Designing a minibinder against an archaeal DUF371 protein

The surface covered by this binder belongs to a DUF371 domain-containing protein from Archaea. It is made of strands and their adjoining loops, and much of it is polar, with acidic side chains lying near arginines, threonines and a histidine. One loop also offers a phenylalanine for hydrophobic packing. All the structures and binding outcomes described here were predicted by computer, and none was measured.

The target sequence: MEITIVGTGHKNINATHKTTLEITKEPYLTPTGDCIVGINIDKSMVDFSEEIREKIRSSDKIIVEIIVGDLKETIVGKGHKDLILNHPTDIVIRKSNFICPRTLIINADKSANDLNREIVERLKKGENLIFKIIIL

The starting minibinder, 63 residues long: FLDQLTEQELQQLFVDLAQELRGYHDRREGGRATPASFRAYFRRFAAENGFPERLFDLVNFEQ

Here is the predicted structure of the unmutated complex.
Amino acid sequence: MEITIVGTGHKNINATHKTTLEITKEPYLTPTGDCIVGINIDKSMVDFSEEIREKIRSSDKIIVEIIVGDLKETIVGKGHKDLILNHPTDIVIRKSNFICPRTLIINADKSANDLNREIVERLKKGENLIFKIIIL
Amino acid sequence: FLDQLTEQELQQLFVDLAQELRGYHDRREGGRATPASFRAYFRRFAAENGFPERLFDLVNFEQ
Repeated sequence: MEITIVGTGHKNINATHKTTLEITKEPYLTPTGDCIVGINIDKSMVDFSEEIREKIRSSDKIIVEIIVGDLKETIVGKGHKDLILNHPTDIVIRKSNFICPRTLIINADKSANDLNREIVERLKKGENLIFKIIIL
Repeated sequence: FLDQLTEQELQQLFVDLAQELRGYHDRREGGRATPASFRAYFRRFAAENGFPERLFDLVNFEQ
């Protein structure tokens, strides 16, 4: 099962947060938003079906692919039974296992700081990103 | 959940959340957050999520 989300980069993307990575529907970003790697996303977790939410909650392995042009970053984490998965604007990947309404997956192997810096440079120039969620 | 973490894990989680939520709070304030406004926001967040008061010494609200 696969979900594809499309967003845009922004000049203020730094992608330096050590334990999270975030994308958002919101159209703006300040430099302090150091976990954000994409804005203006076309859908958020509020748009998920309940079937998709249950598959995420029950999965021990979820793959997130971040694609910018011909470059790809792969992130692996897992769901949890307590994930809420209905936030209207924000989607957060966490290396920790902290769950809040913004959390998509936990125990991820990469955060914003781990992204290939070439991907980050292209996002800073405003290139589009594709954020794929692959539920195994 | 928090009570299953070692002290070191709890402290690291708290510091990382403070950094994440500083950016989140600033964005919701239109880029006009102050040290005082973030301190108030983050103290409320921490209370709502059961973080003990002893952790606040780890966060520099005046940066």

The binder's first helix supplied the hydrogen bonds and salt bridges, while residues from both helices and from loops gathered around the target's F98. A script chose the substitutions, and each mutant was built from the running best and compared with it.

The first mutant changed E to N at position 20, in the first helix. E20 had formed salt bridges with the target's R94 and R102, rested against its H17 with a backbone hydrogen bond, and sat near its like-charged E22. Predicted binding was greatly reduced. The mutant could not be placed reliably on the target, probably because a shorter, neutral side chain cannot pair with two arginines as glutamate does.

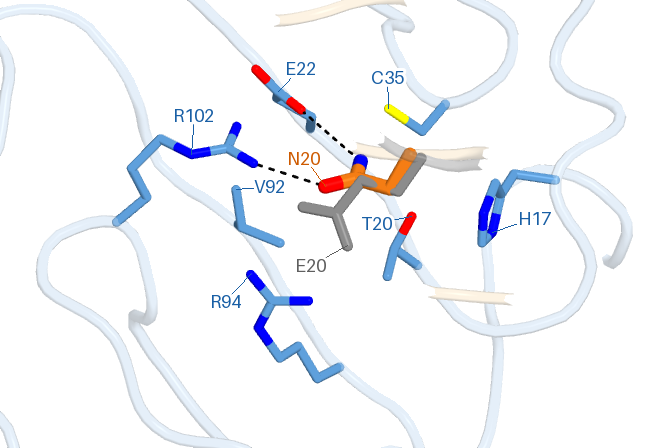
E to N at position 20, with the old side chain in gray, the new one in orange, and target residues including H17, R94 and R102 in blue. Here and below, any dashes link polar atoms that lie close in one sampled model; some don't hold up in repeat predictions, and the text doesn't count them.

Further along that helix came R to T at position 27. The arginine had made salt bridges to the target's E22, E26 and D90 and lain against its Y28 and I36. The modelled interface deteriorated. T27 touched only the target's E26 and Y28, suggesting that this acidic patch calls for length and positive charge.

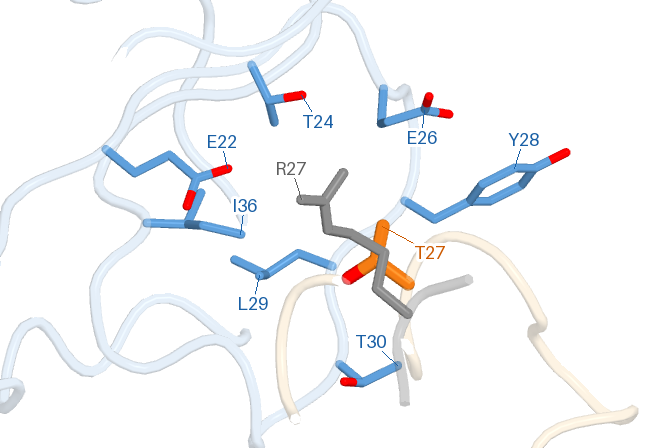
R to T at position 27, among target residues including E22, E26, Y28 and I36.

Next was G to K at position 30, a loop site with no consistent target contact. Predicted binding improved, and this mutant became the running best. K30 made a backbone hydrogen bond with the target's Y28, and the binder's Q19 and R27 gained packing against the target's D34 and E26, respectively. Replacing a flexible glycine may have steadied the loop.

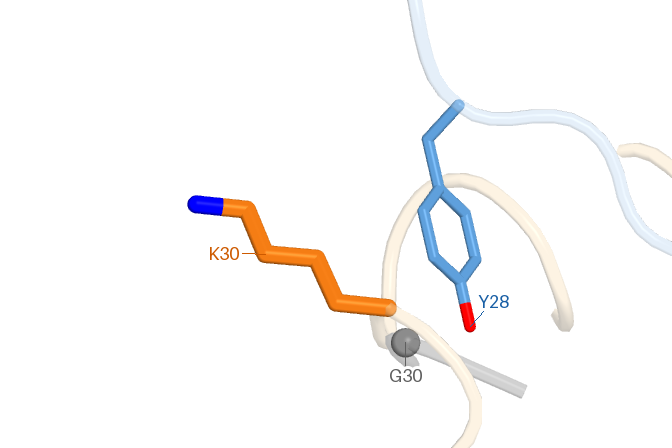
G to K at position 30, beside the target's Y28.

A double mutant combined E to N at position 20 with K to R at position 30, replacing the partners of the target's two arginines and of its Y28. The calculation strongly disfavored it. The binder adopted a different pose, in which neither new residue held a lasting contact. N20 had been damaging alone, so little can be concluded about R30.

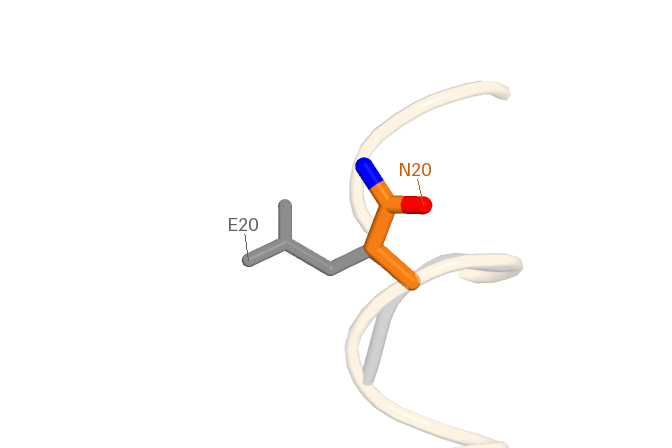
E to N at position 20, with the earlier binder laid onto the mutant's pose.

Then came Q to R at position 19. This first-helix glutamine had nestled against the target's H17 and D34, hydrogen bonding to the latter. The modelled interface deteriorated sharply, and no dependable pose emerged. Although arginine can pair with aspartate, it may have been too long for this site.

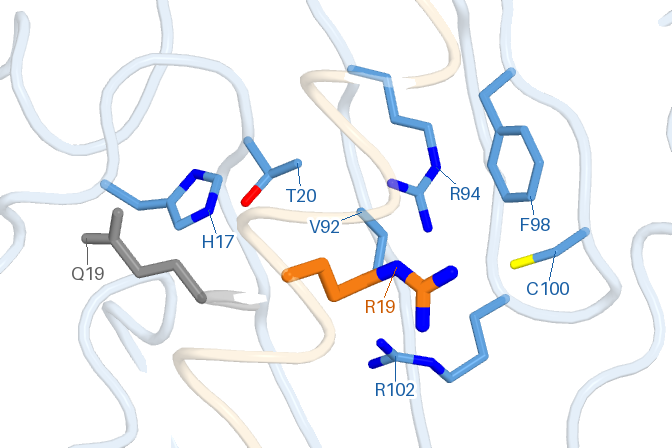
Q to R at position 19, overlaid on the earlier pose, with target residues including H17, R94 and R102.

The following mutant carried K to E at position 30, where lysine had made the backbone bond with the target's Y28. This was expected to hurt badly. The binder's placement became uncertain, and repulsion from the target's nearby E26 is one plausible cause.

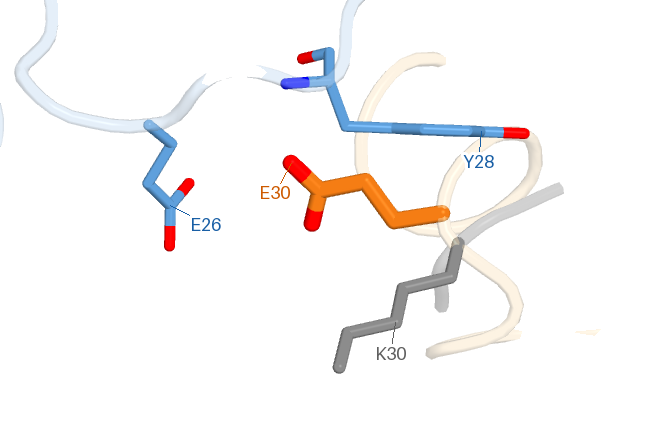
K to E at position 30, overlaid on the earlier pose, with the target's E26 and Y28.

The same link to the target's Y28 was at stake with K to A at position 30. Predicted binding fell steeply. A30 made no regular contact, the pose shifted, and the binder's neighboring G31 lost its own backbone bond to Y28. Since alanine is neutral, lysine seems to offer more than the mere absence of a negative charge.

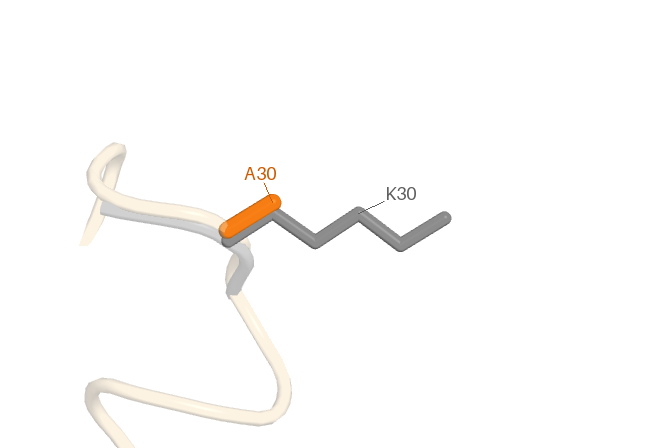
K to A at position 30, with the earlier binder superimposed on the mutant's pose.

Back in the first helix, D to T at position 16 replaced a residue that had hydrogen bonded to the target's T19 and shared a backbone bond with its H17. The substitution was heavily disfavored, leaving no trustworthy pose. Threonine lacks the carboxylate and branches close to the backbone, which suits helices poorly, and either difference could have mattered.

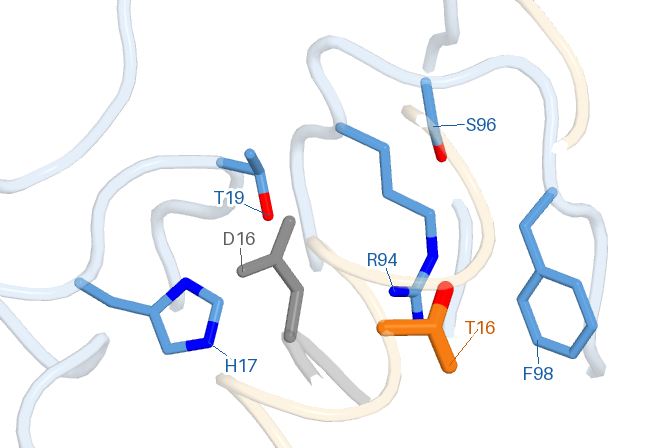
D to T at position 16, overlaid on the earlier pose, with target residues including H17 and T19.

Two first-helix substitutions then arrived together, L to V at position 13 and D to E at position 26. L13 had leaned on the target's F98, and D26 had hydrogen bonded to its T32. Predicted binding was much reduced, with no clear placement for the binder. Both substitutions keep the chemistry but alter the reach, hinting that fit matters at one site or both.

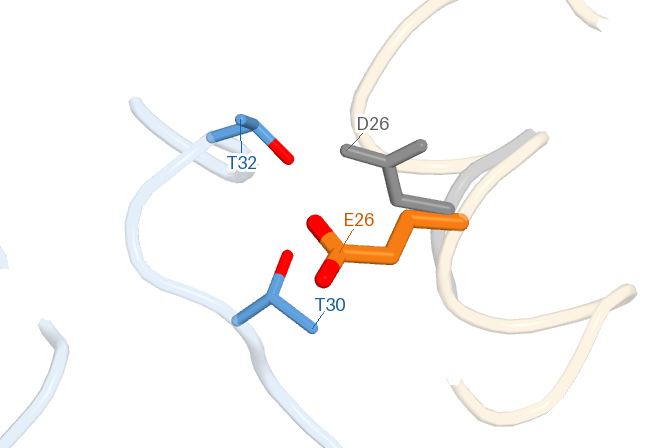
D to E at position 26, overlaid on the earlier pose, with the target's T30 and T32.

In the second helix, F to Y at position 45 added a hydroxyl to a ring that had rested against the target's F98. The modelled interface deteriorated markedly. Y45 still met F98, but contacts elsewhere disappeared, including the hydrogen bond from the binder's D16 to the target's T19. A polar group in this hydrophobic cluster may have nudged the first helix.

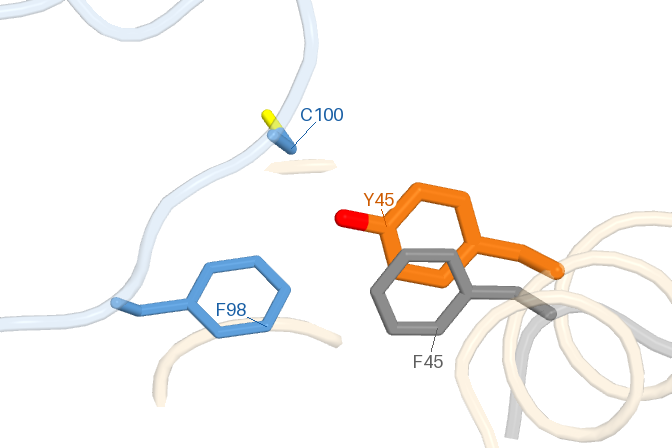
F to Y at position 45, near the target's F98 and C100.

Another mutant made the substitution G to E at position 23, where the first helix had just grazed the target's T32 and G33. The calculation disfavored it by a wide margin. E23 pressed against both residues but lay close to the target's E22, and the binder's D26 lost its hydrogen bond to T32. Crowding and charge repulsion probably outweighed the added packing.

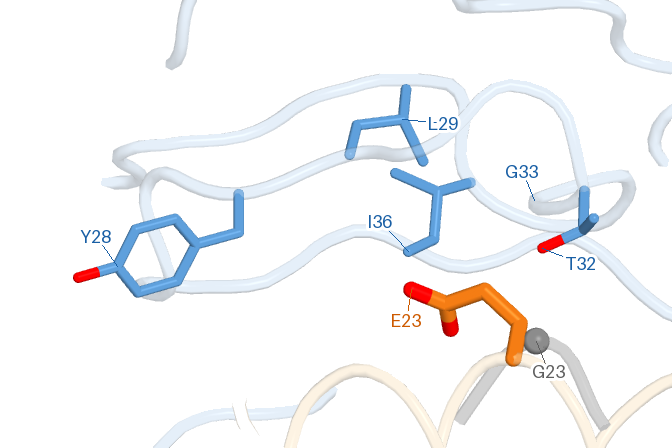
G to E at position 23, with target residues including T32, G33 and I36.

R to Y at position 27 was then paired with F to N at position 45. The arginine had engaged the target's acidic patch and its T24, and the phenylalanine its F98. Predicted binding dropped severely, and the pose could not be established. Losing either the salt bridges or the aromatic packing could explain this.

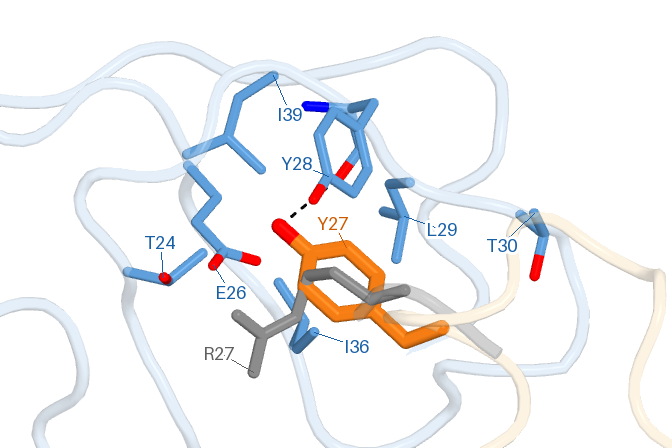
R to Y at position 27, with target residues including T24, E26, Y28 and I36.

A further pair was Y to E at position 24 and F to W at position 45. Y24, in the first helix, had lain against the target's R102, and F45 against its F98. Together the substitutions were expected to hurt considerably. No convincing pose was found, so there was no evidence of a new salt bridge to R102. The missing tyrosine ring or the bulkier tryptophan might have been responsible.

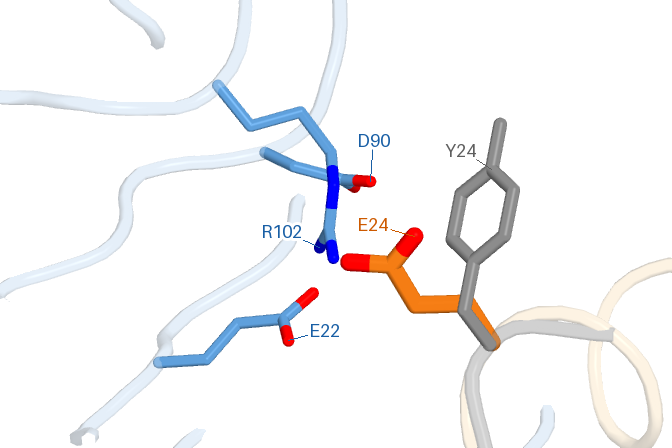
Y to E at position 24, overlaid on the earlier pose, with the target's E22, D90 and R102.

With Q to Y at position 19, an aromatic ring replaced the amide that had contacted the target's H17 and D34. The modelled interface became far poorer. Y19 only brushed the target's H17 and T32 and made no bond to its D34, suggesting that the rigid ring could not settle where glutamine had.

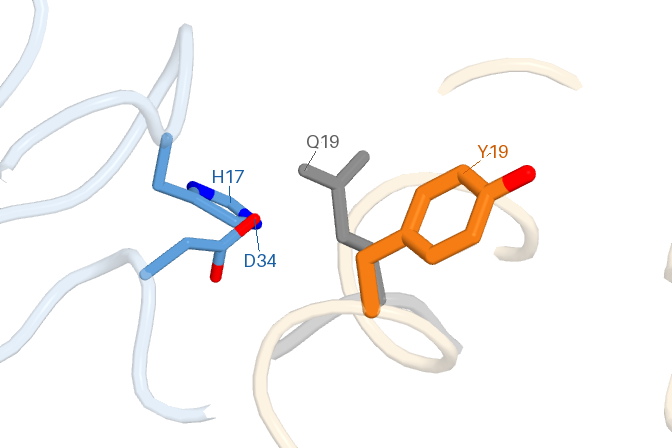
Q to Y at position 19, beside the target's H17 and D34.

Q to N at position 19 kept the amide that had bonded to the target's D34, on a side chain one carbon shorter. Predicted binding was sharply reduced, and the binder had no well-defined position. Taken with arginine and tyrosine, this implies that the site depends on glutamine's particular reach and shape.

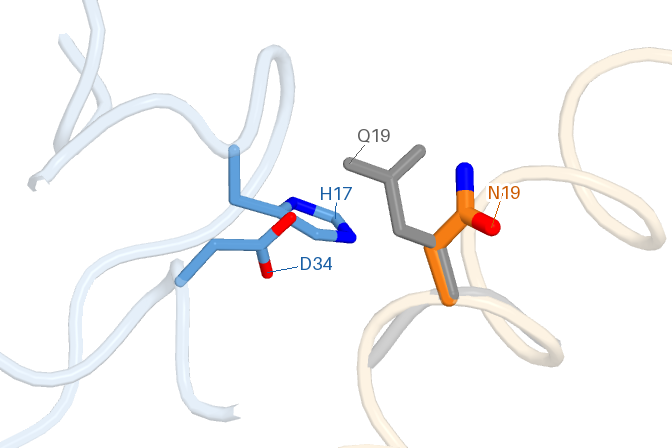
Q to N at position 19, overlaid on the earlier pose, with the target's H17 and D34.

The next substitution was F to R at position 38, a second-helix site that had made no persistent target contact. It was favored by the calculation and joined K30 in the running best. R38 only skimmed the target's T32, and the binder's G31 lost its backbone bond to the target's Y28, so the contacts do not explain the gain.

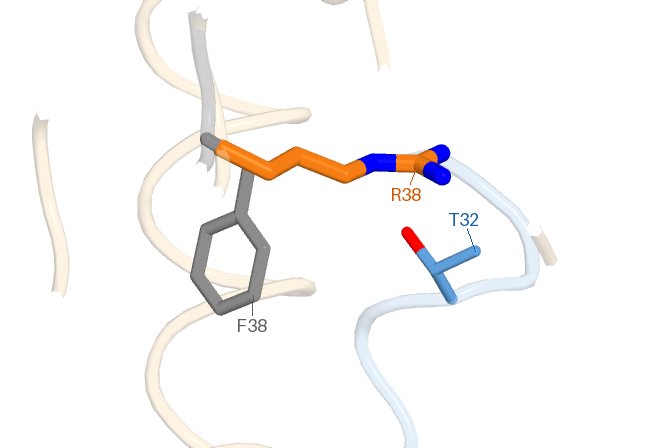
F to R at position 38, near the target's T32.

On this background, K to A at position 30 came up again. The lysine had both packed against the target's Y28 and shared a backbone bond with it. Predicted binding was reduced, though less drastically than before. A30 held no stable contact, and the binder's Q19, R27 and R28 each lost some packing, consistent with lysine helping to seat the adjoining helix.

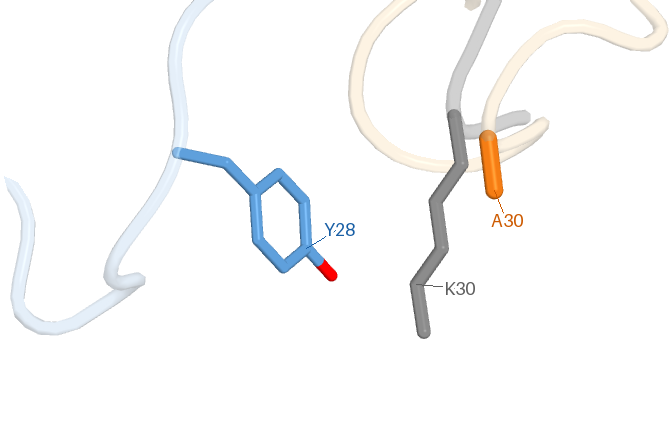
K to A at position 30, beside the target's Y28.

L to F at position 13 enlarged one of the side chains touching the target's F98. The modelled interface deteriorated greatly. F13 still reached F98, but the binder's D16 and Q19 lost their respective hydrogen bonds to the target's T19 and D34. The extra bulk may have pushed the helix away from these partners.

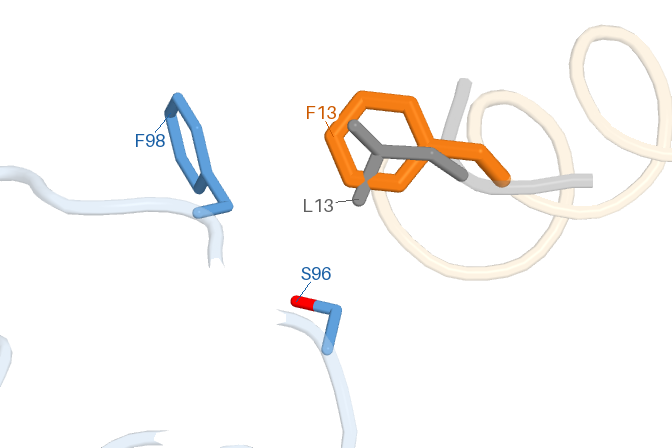
L to F at position 13, near the target's S96 and F98.

Another double mutant carried R to K at position 28, in the first helix, and N to Y at position 49, in the second. R28 had packed and formed a salt bridge with the target's E26, while N49 had scarcely reached its F98. Predicted binding improved, and both substitutions were kept. K28 preserved the salt bridge, Y49 lay against the target's F98 and C100, and the binder's G31 regained its bond to the target's Y28. The added aromatic packing is a plausible contributor, but neither substitution was tested alone.

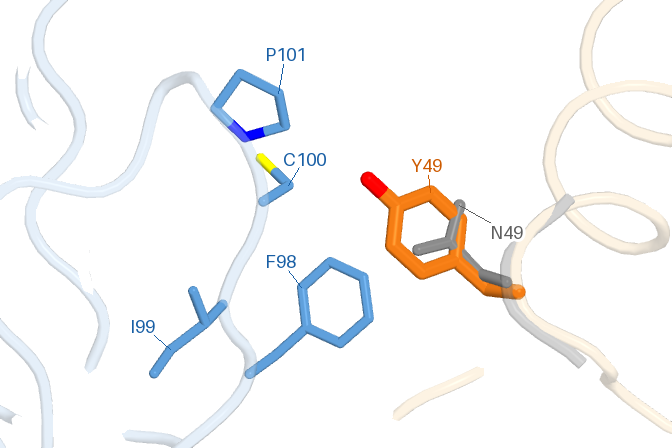
N to Y at position 49, with the target's F98, I99, C100 and P101.

That mutant was the best design overall, with predicted binding far better than at the start and a confidently modelled interface. It carried R to K at position 28, G to K at position 30, F to R at position 38 and N to Y at position 49.

The final sequence: FLDQLTEQELQQLFVDLAQELRGYHDRKEKGRATPASRRAYFRRFAAEYGFPERLFDLVNFEQ

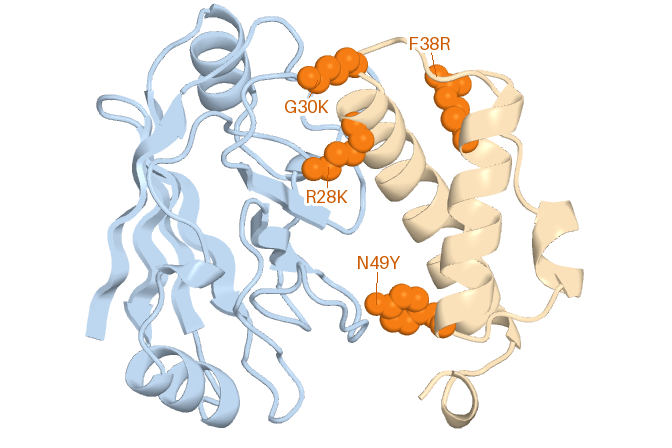
The whole final complex, with the target in pale blue, the binder in pale orange, and side chains that differ from the start as orange spheres.

Against this target, the predictions favor a helix with closely matched polar side chains. That means aspartate at position 16 for the target's H17 and T19, glutamine at 19 for its H17 and D34, glutamate at 20 for its R94 and R102, and arginine at 27 for its E22, E26 and D90. Just past the helix, they favor lysine at 30 beside the target's Y28. Arginine at 38 is also preferred over phenylalanine, for reasons the contacts leave open.

Around the target's F98, the favored design has a hydrophobic cluster of the binder's L13, L17, F45, Y49 and F51, with the tyrosine supported only in combination with K28. The predictions argue against extra bulk at binder position 13, a hydroxyl on the ring at 45, glutamate at 23 or 30, and short neutral replacements at 20 or 27. Above all, they favor side chains that match this surface in length and shape as well as in chemistry.